Q: The target is the NIF system FeS cluster assembly NifU N-terminal domain-containing protein from the Microgenomates group.

Target sequence: MSDLYQEIILNHAGNPRNFGTLTHSTHTLKEANASCGDMVEMQLLIKNGKVQDVKWRGVGCAISTASCSMVSELIKGKPVAFAKKLTEELLLKEMGMNAILPTREKCLLLPLRALQHLP

Starting nanobody, numbered sequentially along its chain: EVQLVESGGGLVQPGGSLRLSCAASGFTYSIDIMAWYRQAPGKGRELVAGILDNGNAVYADSVKGRFTISRDNAKNTLYLQMNSLRPEDTAVYYCAAKSSLYDSGLGERHWGQGTLVTVSS

Folding the sequences together gives this model.
């Protein structure tokens, strides 16, 4: 069996969680990585200071897709403050990775950069 | 068969304008996202702008305020209005389109053949 992170990335990229549109969203966040060729739109339903629901759409590499999928699961049901404070370290841990190549780091961080647009 | 056909490239002076078009045909499923990419000689392909079927657009920082992406969902046609062109905008511009992931589980990007934009005096 290959490295654990390959299984996690392939699962999330092949079965992206919370992919789609959210018809009752309160917030829409957008980001792009020109050099990676990635983009994301995240739609959030924020009520009572919590991310009650999330949907996202985008294009990108397997890492950016898996990152968006995983971040959407991590923030669902959580306070907005938690979503804004998500770190690269936590994402690497959740993906079973110790480190990421500098050329791939932007792919990983795409959804985190989008979340930083929350007020 | 899926086809993306770009047009509108050419030679233009710095400060000038061009409008690129991309006609999409042969898609069985709706086109979720359309985008323009560009590749300058010796460089990697980079995202210029992308637009979802709801009209929401994203832009590379290098083109914000100068380029405008739009799409006509009825014609499956993508546009890029490029204003205030600079020599660094010289590249082959590629149209890309992605159908819904819901139909395949994982959508594939489809690419056009590219159209050359040259910005020089």
């Amino acid at each position: 069996m290959s490295d654990l992170y390959q299984e996690i990335i392939l699962n999330h990229a092949g079965n992206p969680r919370n992919f789609g549109t959210l018809t009752h969203s309160t917030h829409t966040l957008k980001e792009a990585n020109a050099s990676c060729g990635d983009m994301v739109e995240m739609q959030l339903l924020i009520k009572n200071g919590k991310v009650q629901d999330v949907k996202w759409r985008g294009v990108g590499c397997a890492i950016s897709t898996a990152s968006c999928s995983m971040v959407s699961e991590l923030i669902k049901g959580k306070p907005v403050a938690f979503a804004k404070k998500l770190t690269e370290e936590l994402l690497l841990k959740e993906m079973g990775m110790n480190a990421i190549l500098p050329t791939r780091e932007k792919c990983l961080l795409l959804p985190l950069r989008a979340l930083q647009h929350l007020p | 068969e899926v086809q993306l056909v770009e047009s509108g490239g050419g030679l233009v002076q710095p400060g000038g304008s061009l409008r690129l078009s991309c006609a999409a045909s042969g898609f069985t499923y709706s086109i979720d996202i359309m985008a323009w990419y560009r590749q300058a000689p010796g460089k990697g392909r980079e995202l210029v702008a992308g637009i979802l079927d709801n009209g929401n657009a994203v832009y590379a920082d290098s083109v914000k305020g100068r380029f405008t992406i739009s799409r006509d969902n009825a014609k499956n046609t993508l546009y890029l209005q490029m204003n205030s062109l600079r020599p660094e905008d010289t590249a082959v511009y590629y149209c890309a389109a992605k159908s819904s992931l819901y139909d395949s589980g994982l959508g594939e990007r489809h690419w056009g053949q590219g159209t050359l934009v040259t910005v020089s005096s």

A: All structures and binding verdicts here come from computed interfaces rather than measurements.

Q: If we make S104P in the binder's CDR3, do we lose affinity?

A: No, we are predicted to gain it. Serine has no consistent partner, whereas proline rests against F19 in a target loop. Binder S100 also reaches F19 and binder L106 meets target T65, though binder D32 stops packing against target R57. Proline plausibly offers the aromatic ring a nonpolar surface while stiffening CDR3. This variant becomes the working design.

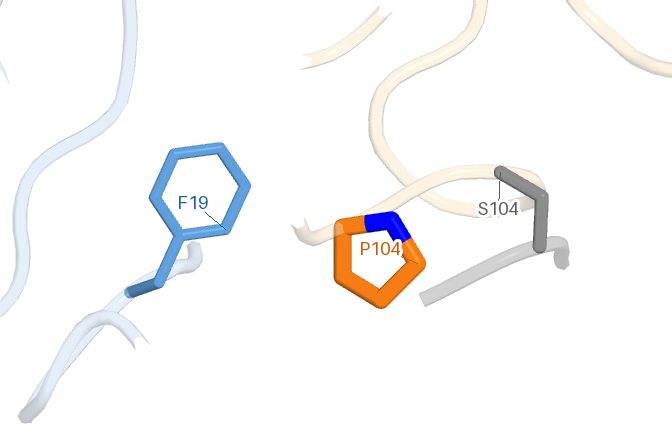
S104P beside target F19, with the old binder laid onto the new pose, the old side chain gray, the new one orange and target residues blue. The close-ups each come from a single predicted structure, whose polar contacts are dashed; the discussion ignores those that don't recur across predictions.

Q: Does the G50I variant, in CDR2, bind less or more avidly than the working design?

A: Far less avidly, by prediction. Glycine only grazes M39 on a target strand. Isoleucine presses against it, but binder I33 loses its own contact with M39, and binder N56 leaves target K30. The added bulk probably intrudes on space that its neighbours need, so G50 stays.

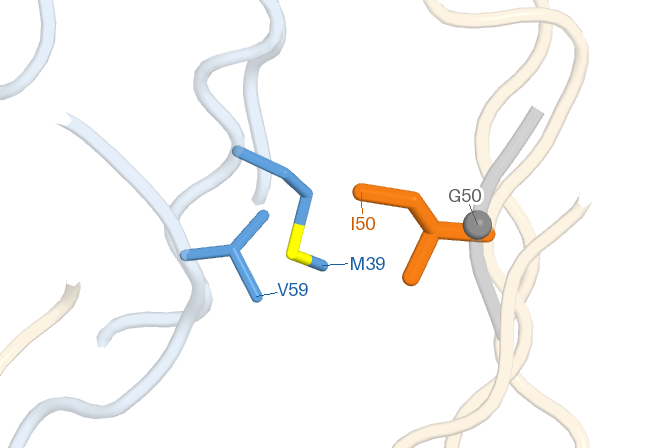
G50I with target M39 and V59.

Q: Would S100E, in CDR3, be expected to raise or lower binding?

A: Lower it, most likely. Glutamate lies against target F19 just as serine does, but the salt bridge from binder D32 to target R57 disappears, as does binder N56's contact with target K30. A longer, charged side chain may disturb the arrangement around R57. We keep serine.

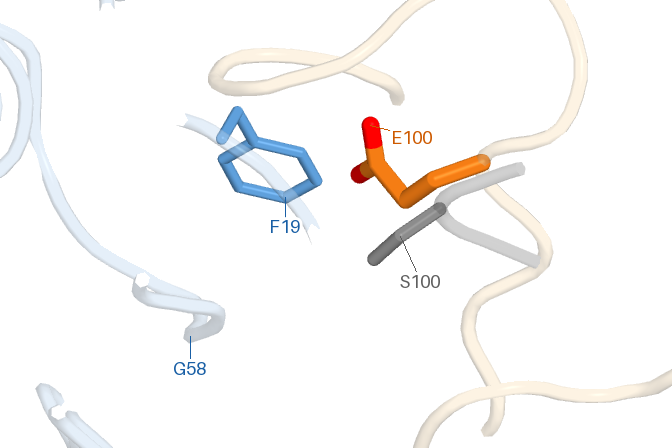
S100E with target F19 and G58.

Q: If we make G105W, also in CDR3, does affinity suffer?

A: Yes, predicted affinity falls steeply. Glycine just brushes target A13 and P16, while tryptophan spreads over target L10, A13 and A62. Meanwhile, binder L47, L52 and N56 lose target A34, M39 and K30, respectively. Fitting in the large ring seems to shift the binder at the expense of packing elsewhere, and the edit is dropped.

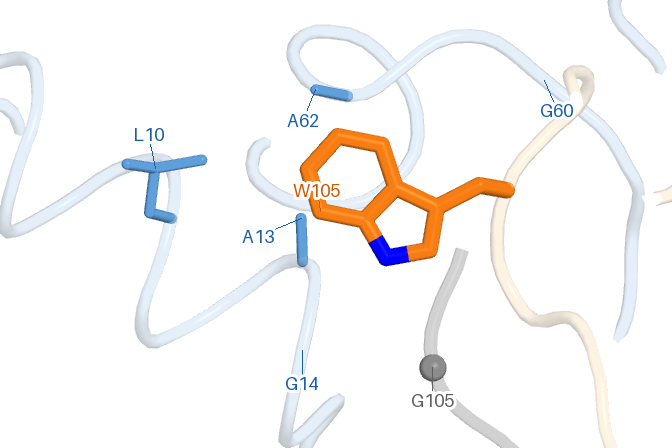
G105W with target L10, A13 and A62, the old binder laid onto the new pose.

Q: Does V58Y, in CDR2, make the binder hold on less or more avidly?

A: Much less avidly, according to the prediction. Valine nestles among target strand residues K30, A32 and M39. With tyrosine, no reliable bound arrangement emerges, so its contacts cannot be described. The site may be too tight for an aromatic ring, and valine remains.

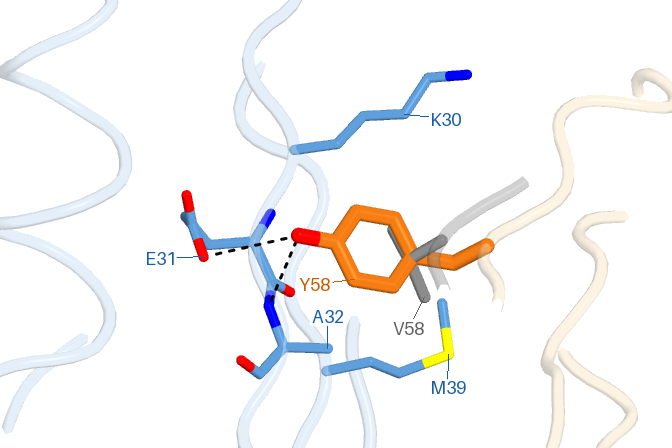
V58Y with target K30, E31, A32 and M39.

Q: Relative to the working design, should R109G in CDR3 raise or lower binding?

A: It is expected to lower it greatly. Arginine leans on target V59, while glycine finds no lasting contact. Binder I33 also loses target M39 and V59, and binder L47 stops packing against target A34. Arginine's long hydrocarbon stem likely supports this nonpolar cluster, so we retain it.

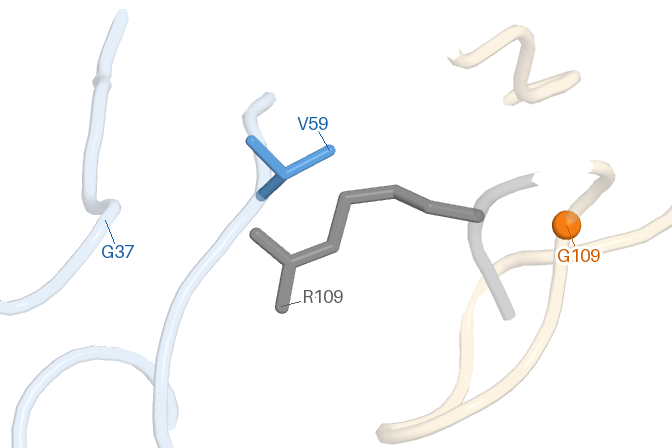
R109G with target G37 and V59.

Q: Do we lose affinity with D53W in CDR2?

A: Yes, computed affinity drops sharply. Aspartate forms a salt bridge with target R57, and the tryptophan variant cannot be placed on the target with confidence. A bulky neutral ring cannot replace that charge pairing, although the effects of lost charge and added size are not separable here. D53 stays.

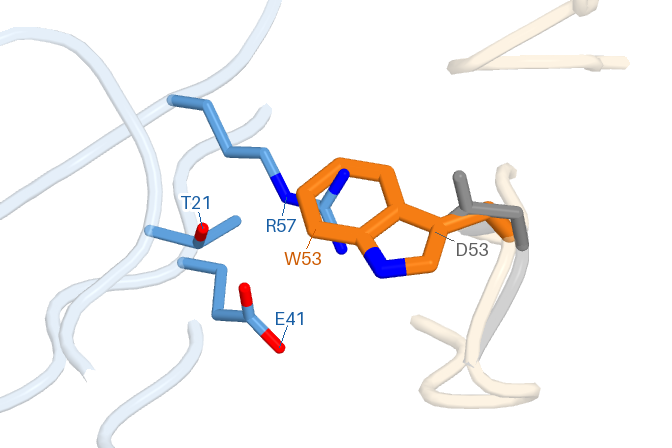
D53W with target T21, E41 and R57, the variant laid onto the earlier design's pose.

Q: Is the L106H variant, in CDR3, a less or more avid binder?

A: Far less avid, as modelled. Leucine sits against A13 and T65, both in target helices, whereas histidine leaves the binding geometry uncertain. Its flat, polar ring is probably a poor match for a spot that accommodates an aliphatic side chain. The working design is unchanged.

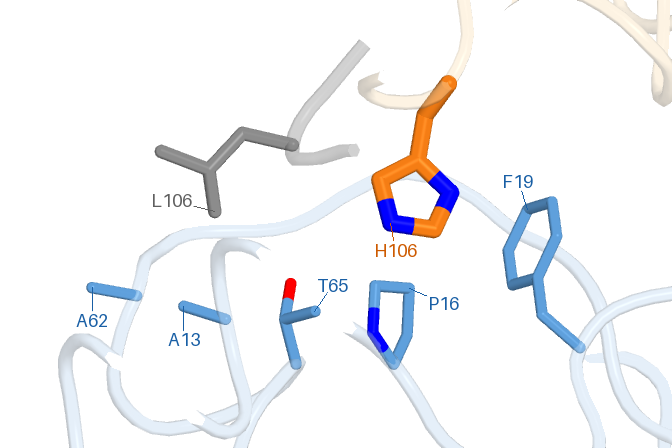
L106H with target A13, A62 and T65, the variant laid onto the earlier design's pose.

Q: Would V58L, back in CDR2, be expected to raise or lower binding?

A: Lower it, most likely by a wide margin. Valine's fit against target K30, A32 and M39 gives way to a complex too uncertain to interpret. Since leucine and tyrosine both fare badly, hydrophobicity alone seems insufficient, and valine's short, branched shape may be what matters. We keep V58.

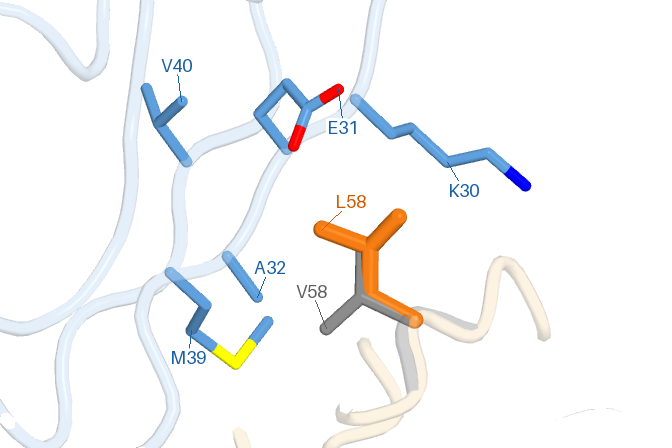
V58L with target K30, A32 and M39, the variant laid onto the earlier design's pose.

Q: If we make P104G in CDR3, do we give up affinity?

A: Yes, a great deal of predicted affinity. Proline's contact with target F19 vanishes, and glycine merely skims target P16. Binder D32 regains its packing against target R57, while binder N56 loses target K30. Both glycine and serine trail proline, which suggests that its ring, its rigidity or both are useful. Proline stays.

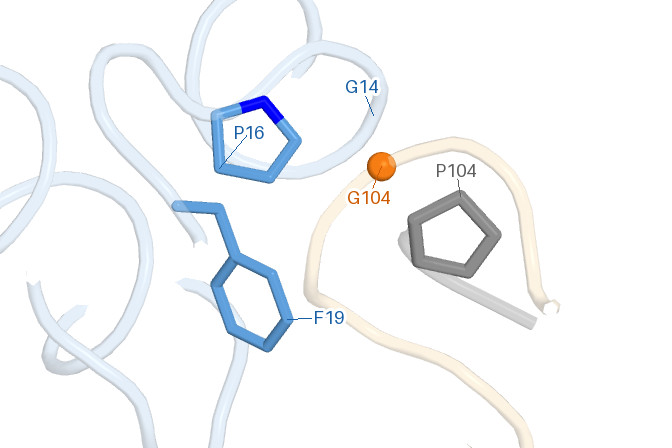
P104G with target G14, P16 and F19.

Q: Does the I33A variant, in CDR1, bind less or more avidly?

A: Much less avidly, the prediction says. Isoleucine covers target strand residues M39, G58 and V59, and with alanine there is no dependable placement of the binder. A lone methyl group presumably leaves this nonpolar patch unfilled, so I33 is retained.

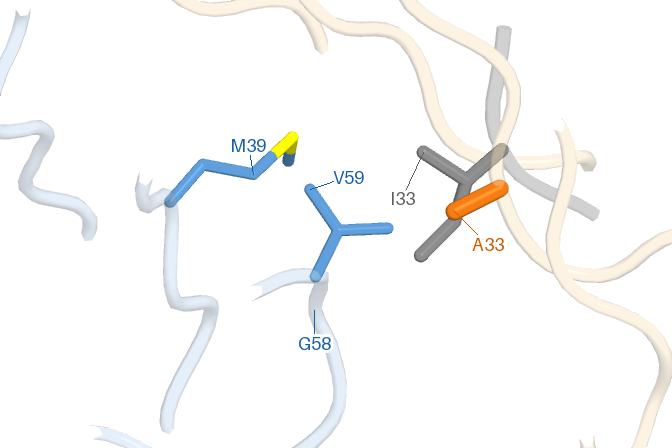
I33A with target M39, G58 and V59.

Q: Would you expect L106V, in CDR3, to raise or lower binding?

A: Raise it, most likely. Valine keeps leucine's contacts with target A13 and T65, adds target A62, and forms a hydrogen bond between its backbone and that of A13. Binder L101 also reaches target G20. Shorter than leucine and, unlike histidine, nonpolar, valine may let the loop settle closer. The edit joins S104P in the working design.

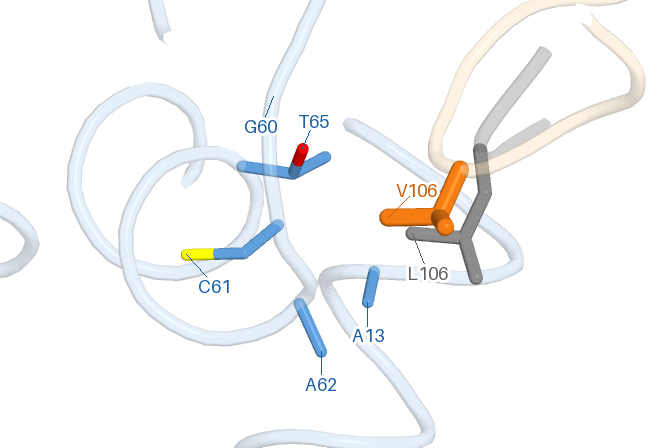
L106V with target A13, A62 and T65.

Q: If we make S100I in the same loop, do we lose affinity?

A: Yes, modelled affinity falls. Isoleucine keeps serine's contact with target F19 and adds target R57, but binder P104 loses F19, binder L101 loses target G20, and binder N56 loses target K30. Together with glutamate, this suggests that larger side chains here unsettle other contacts, whether charged or nonpolar. Serine remains.

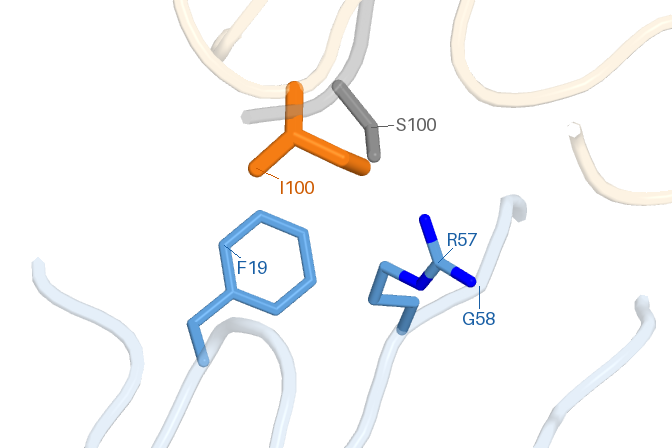
S100I with target F19, R57 and G58.

Q: Does the L52F variant, in CDR2, bind less or more avidly than the working design?

A: More avidly, by prediction. Phenylalanine preserves leucine's contacts with target M39, E41 and R57 and extends to target V40, while binder V58 picks up target E31. The broad ring probably covers the strand surface more fully, including the hydrocarbon parts of the charged side chains. We carry L52F forward.

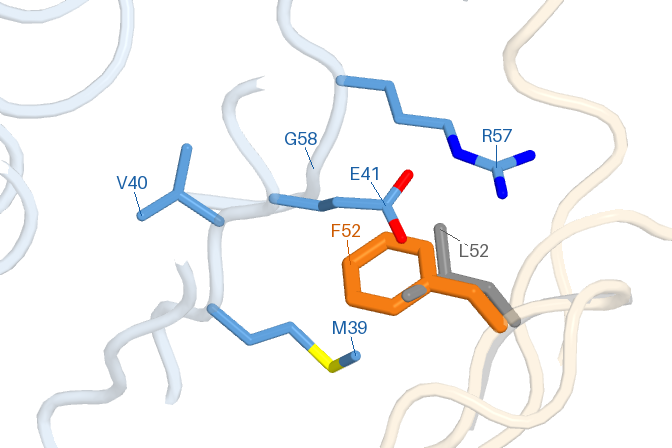
L52F with target M39, V40, E41 and R57.

Q: Should N56Y, also in CDR2, raise or lower binding?

A: It is predicted to lower it substantially. Asparagine hydrogen-bonds to target E41, whereas tyrosine gives up that bond and lies against target T28 and K30. The ring's packing apparently cannot repay the loss of a well-placed polar interaction, so N56 stays.

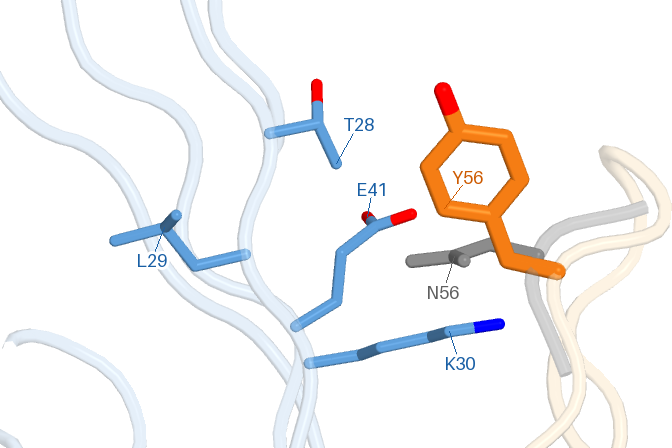
N56Y with target T28, K30 and E41.

Q: If we make A57T next door, do we lose affinity?

A: No, predicted affinity is about the same. Both residues hydrogen-bond to target K30 through their backbone, which may explain why the swap matters little. Binder L47 gains a contact with target M39 without evident benefit, and the working design keeps alanine.

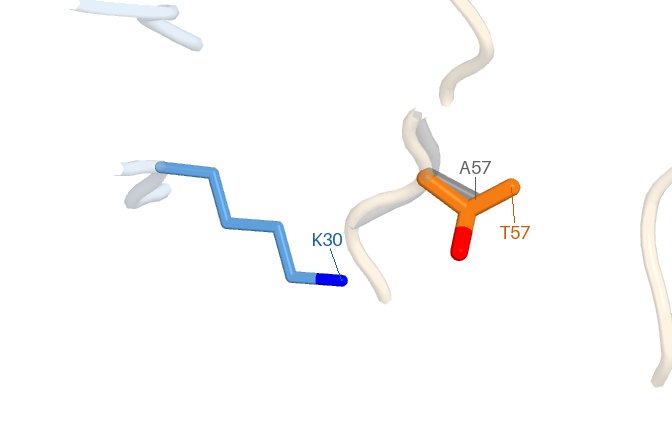
A57T with target K30.

Q: Which design comes out best overall?

A: The one carrying L52F, S104P and L106V. It is predicted to bind far better than the starting nanobody, and its interface is modelled with confidence.

Its sequence is: EVQLVESGGGLVQPGGSLRLSCAASGFTYSIDIMAWYRQAPGKGRELVAGIFDNGNAVYADSVKGRFTISRDNAKNTLYLQMNSLRPEDTAVYYCAAKSSLYDPGVGERHWGQGTLVTVSS

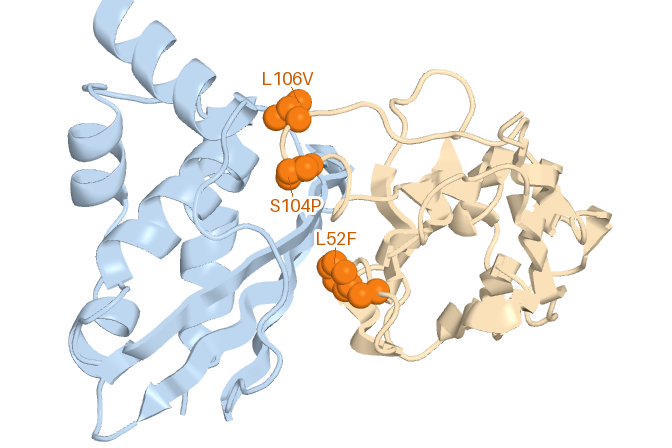
The whole final complex, with the target pale blue, the binder pale orange and the side chains changed by L52F, S104P and L106V as orange spheres.

Q: What does this target want from a binder?

A: The predictions favor closely fitted nonpolar side chains over the target strands around M39 and V59. On the binder, that means a substantial aliphatic residue at I33, an aromatic ring at F52, a compact branch at V58 and the long stem of R109. Polar partners border this patch: binder D32 and D53 pair with target R57, and binder N54 and N56 hydrogen-bond to target E41. Binder framework residues Y37 and L47 bond to the target backbone at G37 and A34, though no variant probes them.

In CDR3, the predictions prefer proline at 104 against target F19, and a short nonpolar residue at 106 among target A13, A62 and T65. They disfavor enlarging binder G50, V58, S100 or G105, trimming I33, P104 or R109, putting a polar ring at 106, and trading D53 or N56 for aromatics. New packing appears to help most when the surrounding contacts survive it.